Researcher: The target is an orphan protein from Pseudoalteromonas: MKLLFYVVIFAVAAFSVNKYYLSGKIDSEALTVADVIASYPVNIFDFKQTMADYAHHLCYKNEDVLSSQNISARECVNNHDDRKSDCESRIFRLAPLNLKTKEEVIDYSKQYTQCTLPYKYIMG

The starting antibody Fv is: VH: EVQLVQSGAEVKKPGESLKISCKGSGYTFTDRSIGWVRQMPGKGLEWMGIISPKDSKIRYSPSFQGQVTISADKSITTAYLQWSSLKASDTAMYYCARVEPLGILEYWGQGTLVTVSS VL: DIVMTQTPLSSPVTLGQPASISCRSSQSVQDIFGLNLLSWLQQRPGQPPRLLIYDADVRFSGVPDRFSGSGAGTDFTLKISRVEAEDVGVYYCMQTFKSPYTFGGGTKVEIK

This is the structural model for those sequences.
Amino acid sequence: MKLLFYVVIFAVAAFSVNKYYLSGKIDSEALTVADVIASYPVNIFDFKQTMADYAHHLCYKNEDVLSSQNISARECVNNHDDRKSDCESRIFRLAPLNLKTKEEVIDYSKQYTQCTLPYKYIMG
Amino acid sequence: EVQLVQSGAEVKKPGESLKISCKGSGYTFTDRSIGWVRQMPGKGLEWMGIISPKDSKIRYSPSFQGQVTISADKSITTAYLQWSSLKASDTAMYYCARVEPLGILEYWGQGTLVTVSS
Amino acid sequence: DIVMTQTPLSSPVTLGQPASISCRSSQSVQDIFGLNLLSWLQQRPGQPPRLLIYDADVRFSGVPDRFSGSGAGTDFTLKISRVEAEDVGVYYCMQTFKSPYTFGGGTKVEIK
Repeated sequence: MKLLFYVVIFAVAAFSVNKYYLSGKIDSEALTVADVIASYPVNIFDFKQTMADYAHHLCYKNEDVLSSQNISARECVNNHDDRKSDCESRIFRLAPLNLKTKEEVIDYSKQYTQCTLPYKYIMG
Repeated sequence: EVQLVQSGAEVKKPGESLKISCKGSGYTFTDRSIGWVRQMPGKGLEWMGIISPKDSKIRYSPSFQGQVTISADKSITTAYLQWSSLKASDTAMYYCARVEPLGILEYWGQGTLVTVSS
Repeated sequence: DIVMTQTPLSSPVTLGQPASISCRSSQSVQDIFGLNLLSWLQQRPGQPPRLLIYDADVRFSGVPDRFSGSGAGTDFTLKISRVEAEDVGVYYCMQTFKSPYTFGGGTKVEIK
């Protein structure tokens, strides 16, 4: 968590500078998962944090299904956190700094959830 | 246990300034955003805006941009809603709520009634 | 802005009978992962709102199972299977799919 916090801080700074040069004026916005994924372009570091938060939510949303396999929501979160670094390295190695379209966000999101939450029962 | 405790009711005159507070406890304050909701007398709920205490990022609902100031002081785990010059139309109940990553409002403050009359 | 329209505006109900509240959004509130970012809130007289349902159909912790949510995309329903005296209040739907977040106009449930 501390490493992710520092990465998010550096990503926020880079995002602000990049927005300033590309769009002319940037204020600090995009405060929730919904705001981030609806605010194209989205910085890759903000996207990674968003996906981590979303994955944690999916663990709790699917608690009953996971429980039937003797996996608690907490174990789902812990397993996600253990896989996160490896999954990010594989998925985002060649990713652009900014995801510009809904299609890019969906594609990277699917790859992320498949890698970090490899359970049959997570979302239909 | 997560709690959001708001400052007490206020009676003000038009033109006066006001700063109301929302103190969070029972969780790591910087891990979640705080949102503000207005409820005018006899009316429904209106989203005012949100602040992330971690980095002080703010987003205002367009109707409230420039009308209020949202801020936070993470050292005392407190968010604020502030007017520089109150109007009678600011008379309302004001709620703070902790905002989960998907915008879910699990925890609410008790509300601060602001009455602005001449 | 996404407009949330609730019906009915008022729902007087006999104790023990069901109540049904509708919420329609002006555009889909389903996110790219298929979650419907819609919550139902209850506001009892003189109290702050409280969360009942999130993700359209998931009951929040401590909410009685007589409350249920359903729907997808633009059309959502909150049902109370057997209304109790403590269920009197105003119910709001809320979308958090797109800023600014918006609420429905509210539905007053009362005992007749």

Modeller: All structures and binding effects here are model predictions, so experiments might show something different.

Researcher: Numbering each chain sequentially, with H: for heavy, L: for light and no prefix for the target, take L:V58T. This CDR-L2 valine only grazes K61. Can the mutant out-bind the start?

Modeller: Yes, by a wide predicted margin, so it becomes the running best. Threonine rests against K61 and hydrogen-bonds to it, and framework residue L:Y54 also meets that lysine. The hydroxyl probably gives the charged amine a partner without adding bulk.

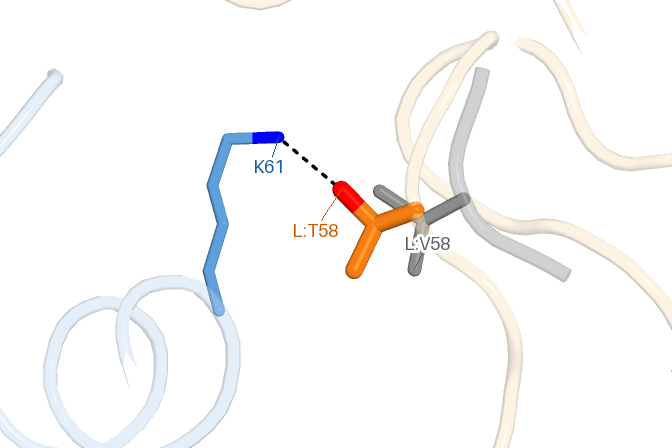
L:V58T beside K61, with the old side chain gray, the new one orange and target residues blue. Only one of the repeated predictions is pictured each time, with dashes for its possible hydrogen bonds; the discussion ignores those that don't recur across predictions.

Researcher: Rate L:F33V. This CDR-L1 phenylalanine lies against I37, M51, Y54 and S109.

Modeller: Harmful, the predictions say. Valine keeps Y54 and picks up G124, but loses the others. It is probably too short to fill this largely hydrophobic patch.

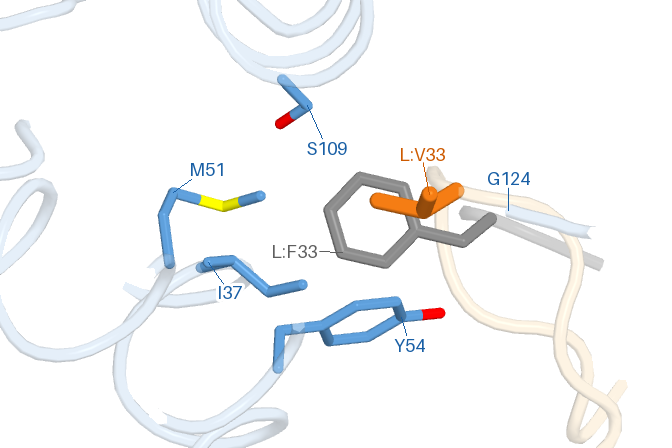
L:F33V with target residues I37, M51, Y54, S109 and G124.

Researcher: In CDR-H2, H:I50 just brushes L31. Would binding suffer with H:I50L?

Modeller: Yes, predicted binding suffers. Leucine brushes A30 instead, and L:T58 loses its packing against K61. Such marginal local contacts don't clearly explain the drop.

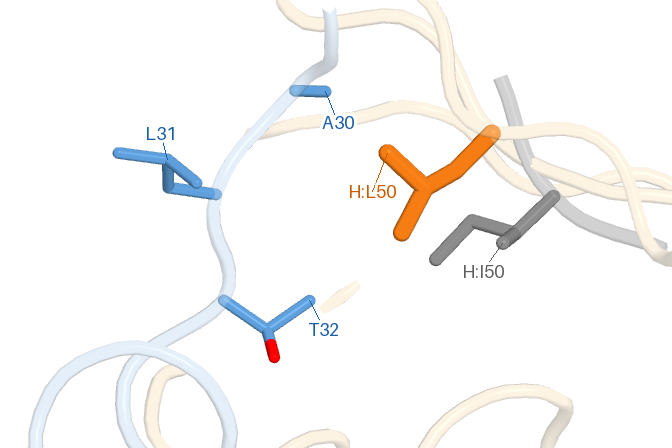
H:I50L near target residues A30, L31 and T32.

Researcher: L:T58I replaces the threonine bonded to K61. Can it out-bind the running best?

Modeller: No, it is predicted to fall far short. Isoleucine, like valine, hardly reaches K61, and L:Y54 loses that contact too. All three side chains are beta-branched, which points to the hydroxyl as the useful feature.

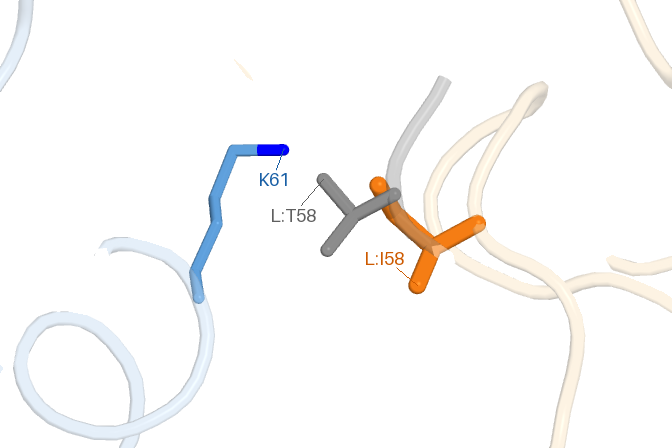
L:T58I beside target residue K61.

Researcher: Rate H:P101Y. This CDR-H3 proline sits against D53 and shares a backbone hydrogen bond with V33.

Modeller: Most likely harmful to modelled binding. Tyrosine touches D53, H56 and Y60, but the pose shifts and the V33 bond disappears. The ring's new contacts apparently don't repay that disturbance.

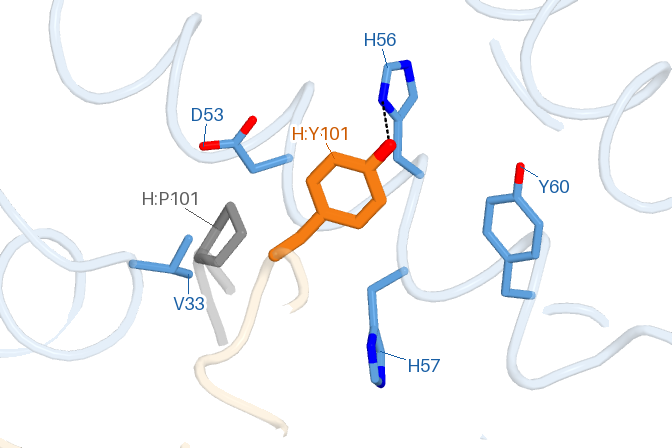
H:P101Y with target residues V33, D53, H56, H57 and Y60.

Researcher: In CDR-L1, L:L35 nestles against Y54 and K61. Would binding suffer with L:L35Y?

Modeller: Yes, severely in the prediction. No reliable pose emerges, so the new contacts are unknown. Tyrosine may be too large for the space against this helix.

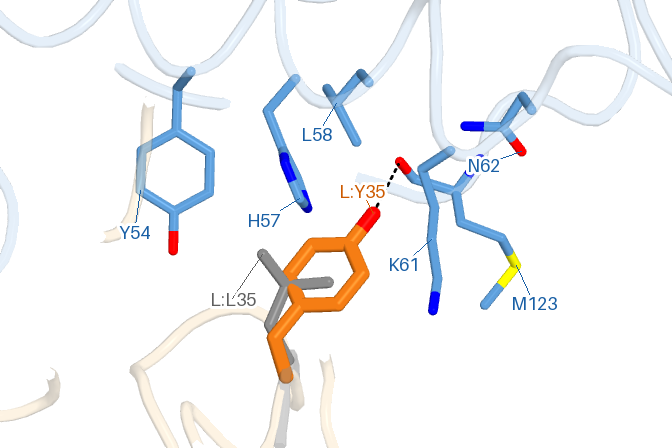
L:L35Y with nearby target residues including Y54, H57, L58 and K61.

Researcher: L:F33L returns to the phenylalanine touching I37, M51, Y54 and S109. Can this mutant beat the running best?

Modeller: Yes, it is predicted to bind better and is carried forward. Leucine keeps Y54 and S109, while L:D31 gains packing and a hydrogen bond with Y54. Leucine may fit more easily than the ring while retaining reach that valine lacks.

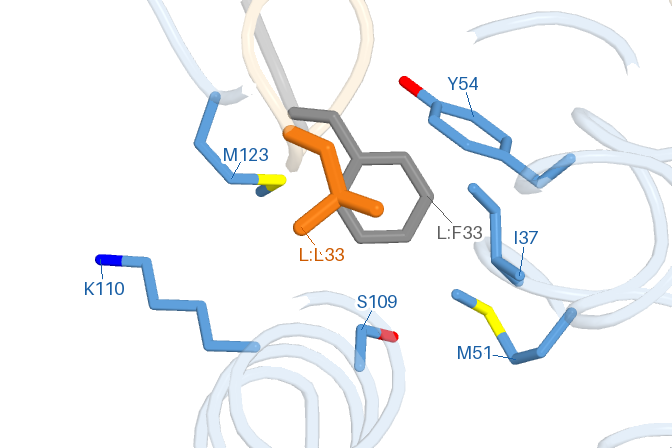
L:F33L with target residues including I37, M51, Y54 and S109.

Researcher: Rate L:D55W. This CDR-L2 aspartate hydrogen-bonds to H57 and forms a salt bridge with K61.

Modeller: Very harmful, as computed, and the mutant cannot be placed with confidence. Tryptophan removes the charge that complements K61, and its bulk probably crowds this polar cluster.

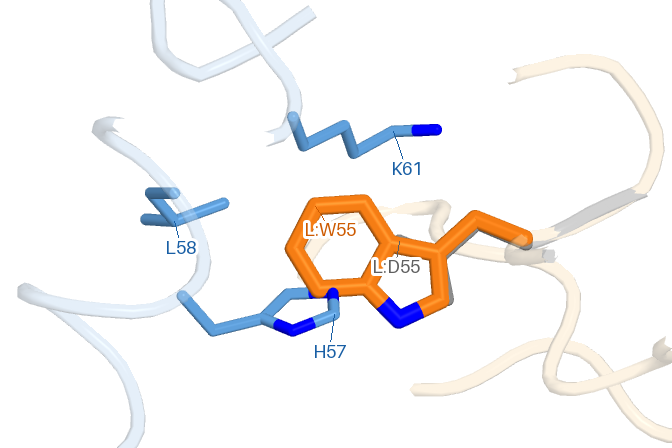
L:D55W laid onto the earlier design's pose, beside target residues H57, L58 and K61.

Researcher: The backbone of H:I58, in CDR-H2, hydrogen-bonds to that of A30. Would H:I58T hurt binding?

Modeller: No, predicted binding holds about steady, and the running best stays. Threonine has no consistent target contact, and H:K57 leaves S28. The A30 bond may therefore be dispensable.

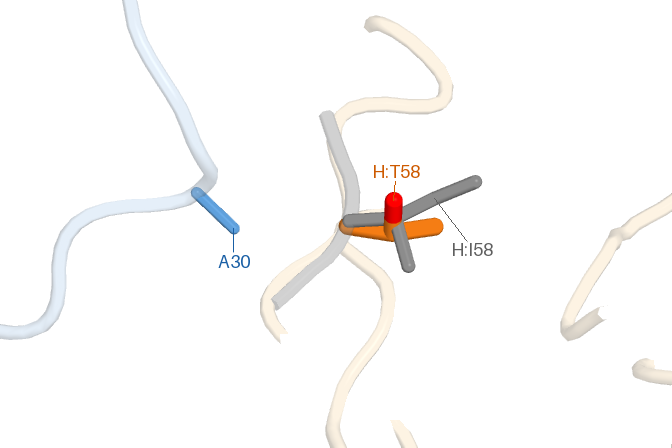
H:I58T beside target residue A30.

Researcher: In CDR-L3, L:Y101 leans on T32. Can L:Y101F out-bind the running best?

Modeller: No, it falls short in the prediction. Phenylalanine still meets T32, but H:R59 loses its salt bridge to E29, and H:K57 leaves S28 and A30. Removing the hydroxyl may cost binding indirectly, through these CDR-H2 contacts.

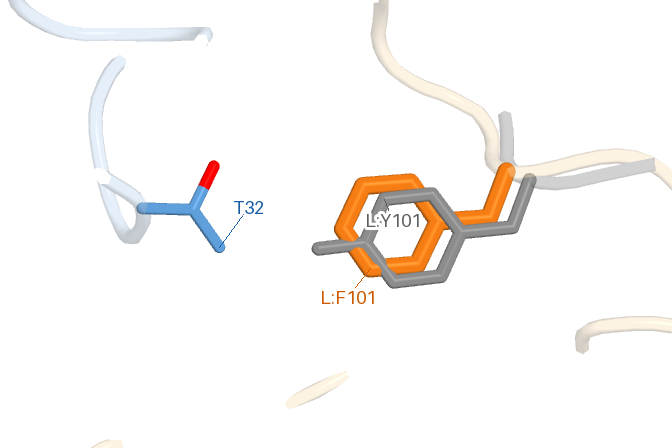
L:Y101F beside target residue T32.

Researcher: Rate H:R59H. This CDR-H2 arginine forms salt bridges with E29 and D35.

Modeller: Harmful to predicted binding. Histidine only skims I26 and E29, and the bridges vanish. Being shorter and mostly uncharged, it is probably a poor partner for these acids.

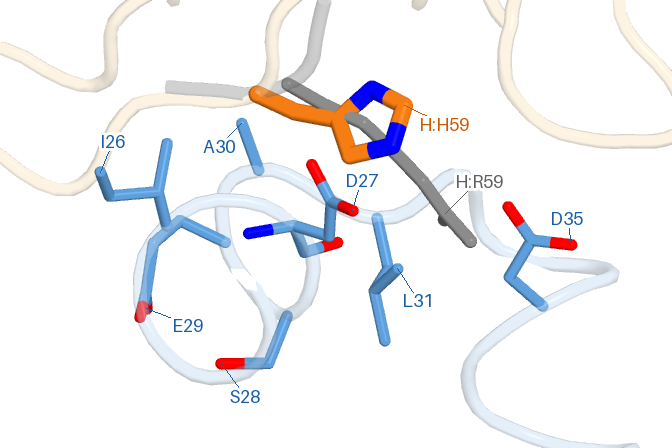
H:R59H with target residues including I26, E29 and D35.

Researcher: Consider H:K57I + H:R59T + L:D31G. The CDR-H2 lysine lies along D27 to A30 and bonds to D27's backbone, the arginine pairs with E29 and D35, and the CDR-L1 aspartate bonds to Y54. Would binding suffer?

Modeller: Yes, a large loss is predicted, with no trustworthy pose. Stripping polar contacts from both chains is a plausible cause, but no single mutation can be blamed.

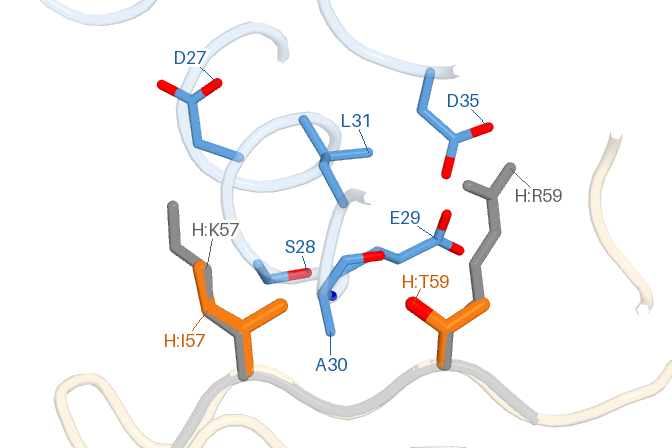
H:K57I + H:R59T laid onto the earlier design's pose, near target residues D27 to L31 and D35.

Researcher: Take H:D31S + H:E100T + L:F97L. The acids, in CDR-H1 and CDR-H3, have no lasting target contact, and the CDR-L3 phenylalanine grazes A34. Can this mutant out-bind the running best?

Modeller: Yes, by a large computed margin, and it takes over as the running best. Serine and threonine make no steady contact either, and leucine grazes A34 and D35. Elsewhere, L:L33 gains I37 and I106 and H:I50 gains A30, while H:L102 and L:D31 let go of Y54. Less negative charge near an acidic surface, or a better fit, might help, but the contributions can't be separated.

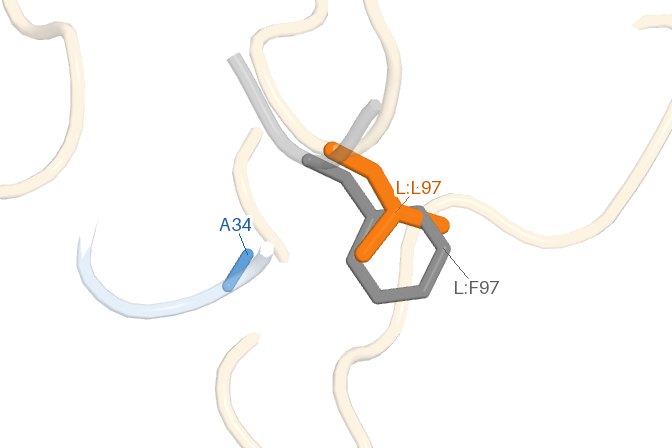
L:F97L beside target residue A34.

Researcher: Rate H:I58L + H:P101L + H:I104V. H:I58 and H:P101 make backbone bonds to A30 and V33 respectively, and H:I104, in CDR-H3, lightly touches H57.

Modeller: Very harmful, by prediction. H:L58 loses the A30 bond, and neighbouring CDR-H2 packing loosens. H:L101 keeps the V33 bond and D53 contact, and H:V104 still skims H57. Since H:I58T lost the same bond without clear cost, the contacts don't explain so large a drop.

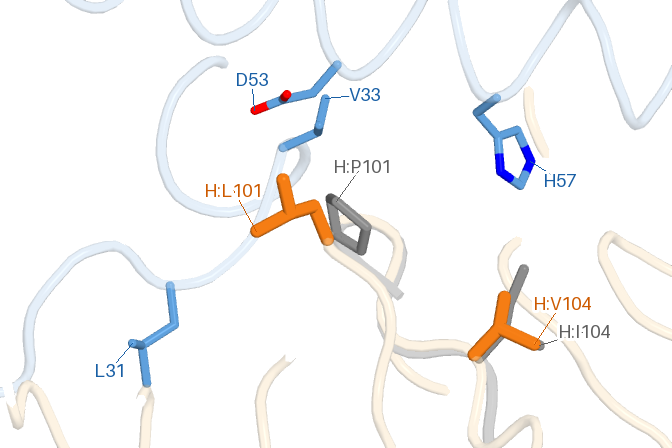
H:P101L + H:I104V with target residues L31, V33, D53 and H57.

Researcher: In CDR-H3, H:G103 scarcely meets T32. If H:G103K were made, would binding suffer?

Modeller: Yes, it is expected to weaken. Lysine lies against T32 and bonds to L31's backbone, but H:P101 loses its bond to V33. Glycine may allow a loop shape that a long side chain disrupts.

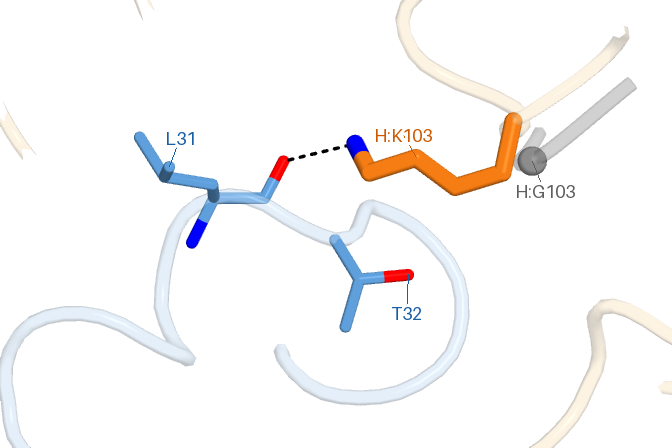
H:G103K beside target residues L31 and T32.

Researcher: H:R59M replaces the arginine paired with E29 and D35. Can it beat the running best?

Modeller: No, modelled binding falls short. Methionine makes only glancing contact with E29, L31 and D35. Together with the histidine result, this suggests that the position needs positive charge, and length alone won't do.

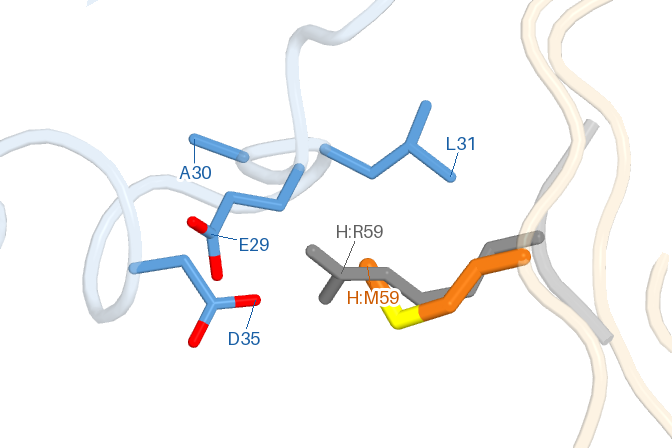
H:R59M with target residues E29, A30, L31 and D35.

Researcher: Rate H:L102M. This CDR-H3 leucine rests on V33 and H57.

Modeller: Most likely neutral for predicted binding, so leucine stays. Methionine keeps both contacts and adds Y54, while H:I50 and H:I58 lose their hold on A30. Either hydrophobic side chain seems to fit.

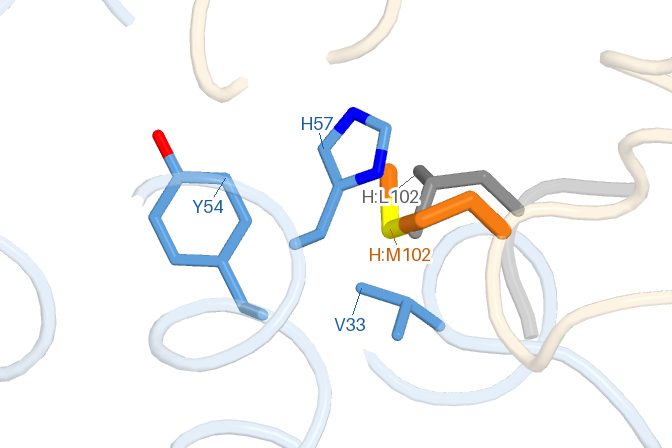
H:L102M with target residues V33, Y54 and H57.

Researcher: Which design is best overall?

Modeller: The one carrying L:V58T + L:F33L + H:D31S + H:E100T + L:F97L, predicted to bind far better than the start: VH: EVQLVQSGAEVKKPGESLKISCKGSGYTFTSRSIGWVRQMPGKGLEWMGIISPKDSKIRYSPSFQGQVTISADKSITTAYLQWSSLKASDTAMYYCARVTPLGILEYWGQGTLVTVSS VL: DIVMTQTPLSSPVTLGQPASISCRSSQSVQDILGLNLLSWLQQRPGQPPRLLIYDADTRFSGVPDRFSGSGAGTDFTLKISRVEAEDVGVYYCMQTLKSPYTFGGGTKVEIK

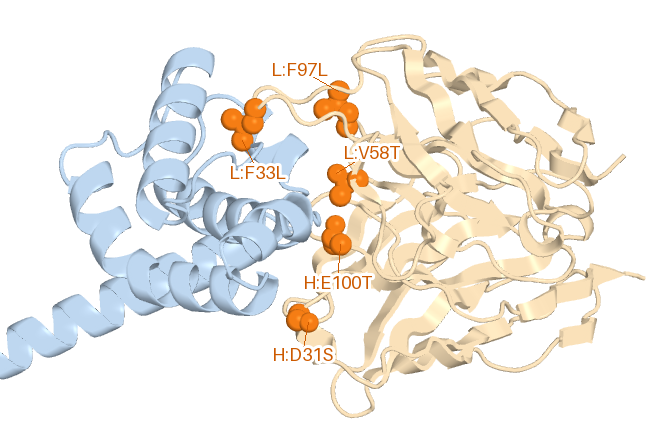
The final complex, with the target pale blue, the binder pale orange and side chains that differ from the start as orange spheres.

Researcher: What does this target want from a binder?

Modeller: The predictions favor polar partners around K61: a hydroxyl at L:58 and acids at L:55 and L:57, with L:D55 also bonding to H57. They favor arginine at H:59 for E29 and D35, alongside H:K57 lying on the D27 to A30 loop.

Against the helices, they favor medium-sized hydrophobic side chains: leucine at L:33 for I37, Y54, I106 and S109, leucine at L:35 for Y54 and K61, and leucine or methionine at H:102 for V33 and H57. L:I32 adds packing on I37, K102 and V105. H:P101 and H:G103 are best kept, probably to preserve the backbone bond with V33, and H:I50 and L:Y101 outperform their close relatives. H:S31, H:T100 and L:L97 are supported only as a set.

They disfavor large aromatics at L:35, L:55 and H:101, a side chain as short as valine at L:33, and uncharged replacements for the salt-bridging H:R59. Extra contacts alone don't guarantee better predicted binding, especially when existing ones are lost in exchange.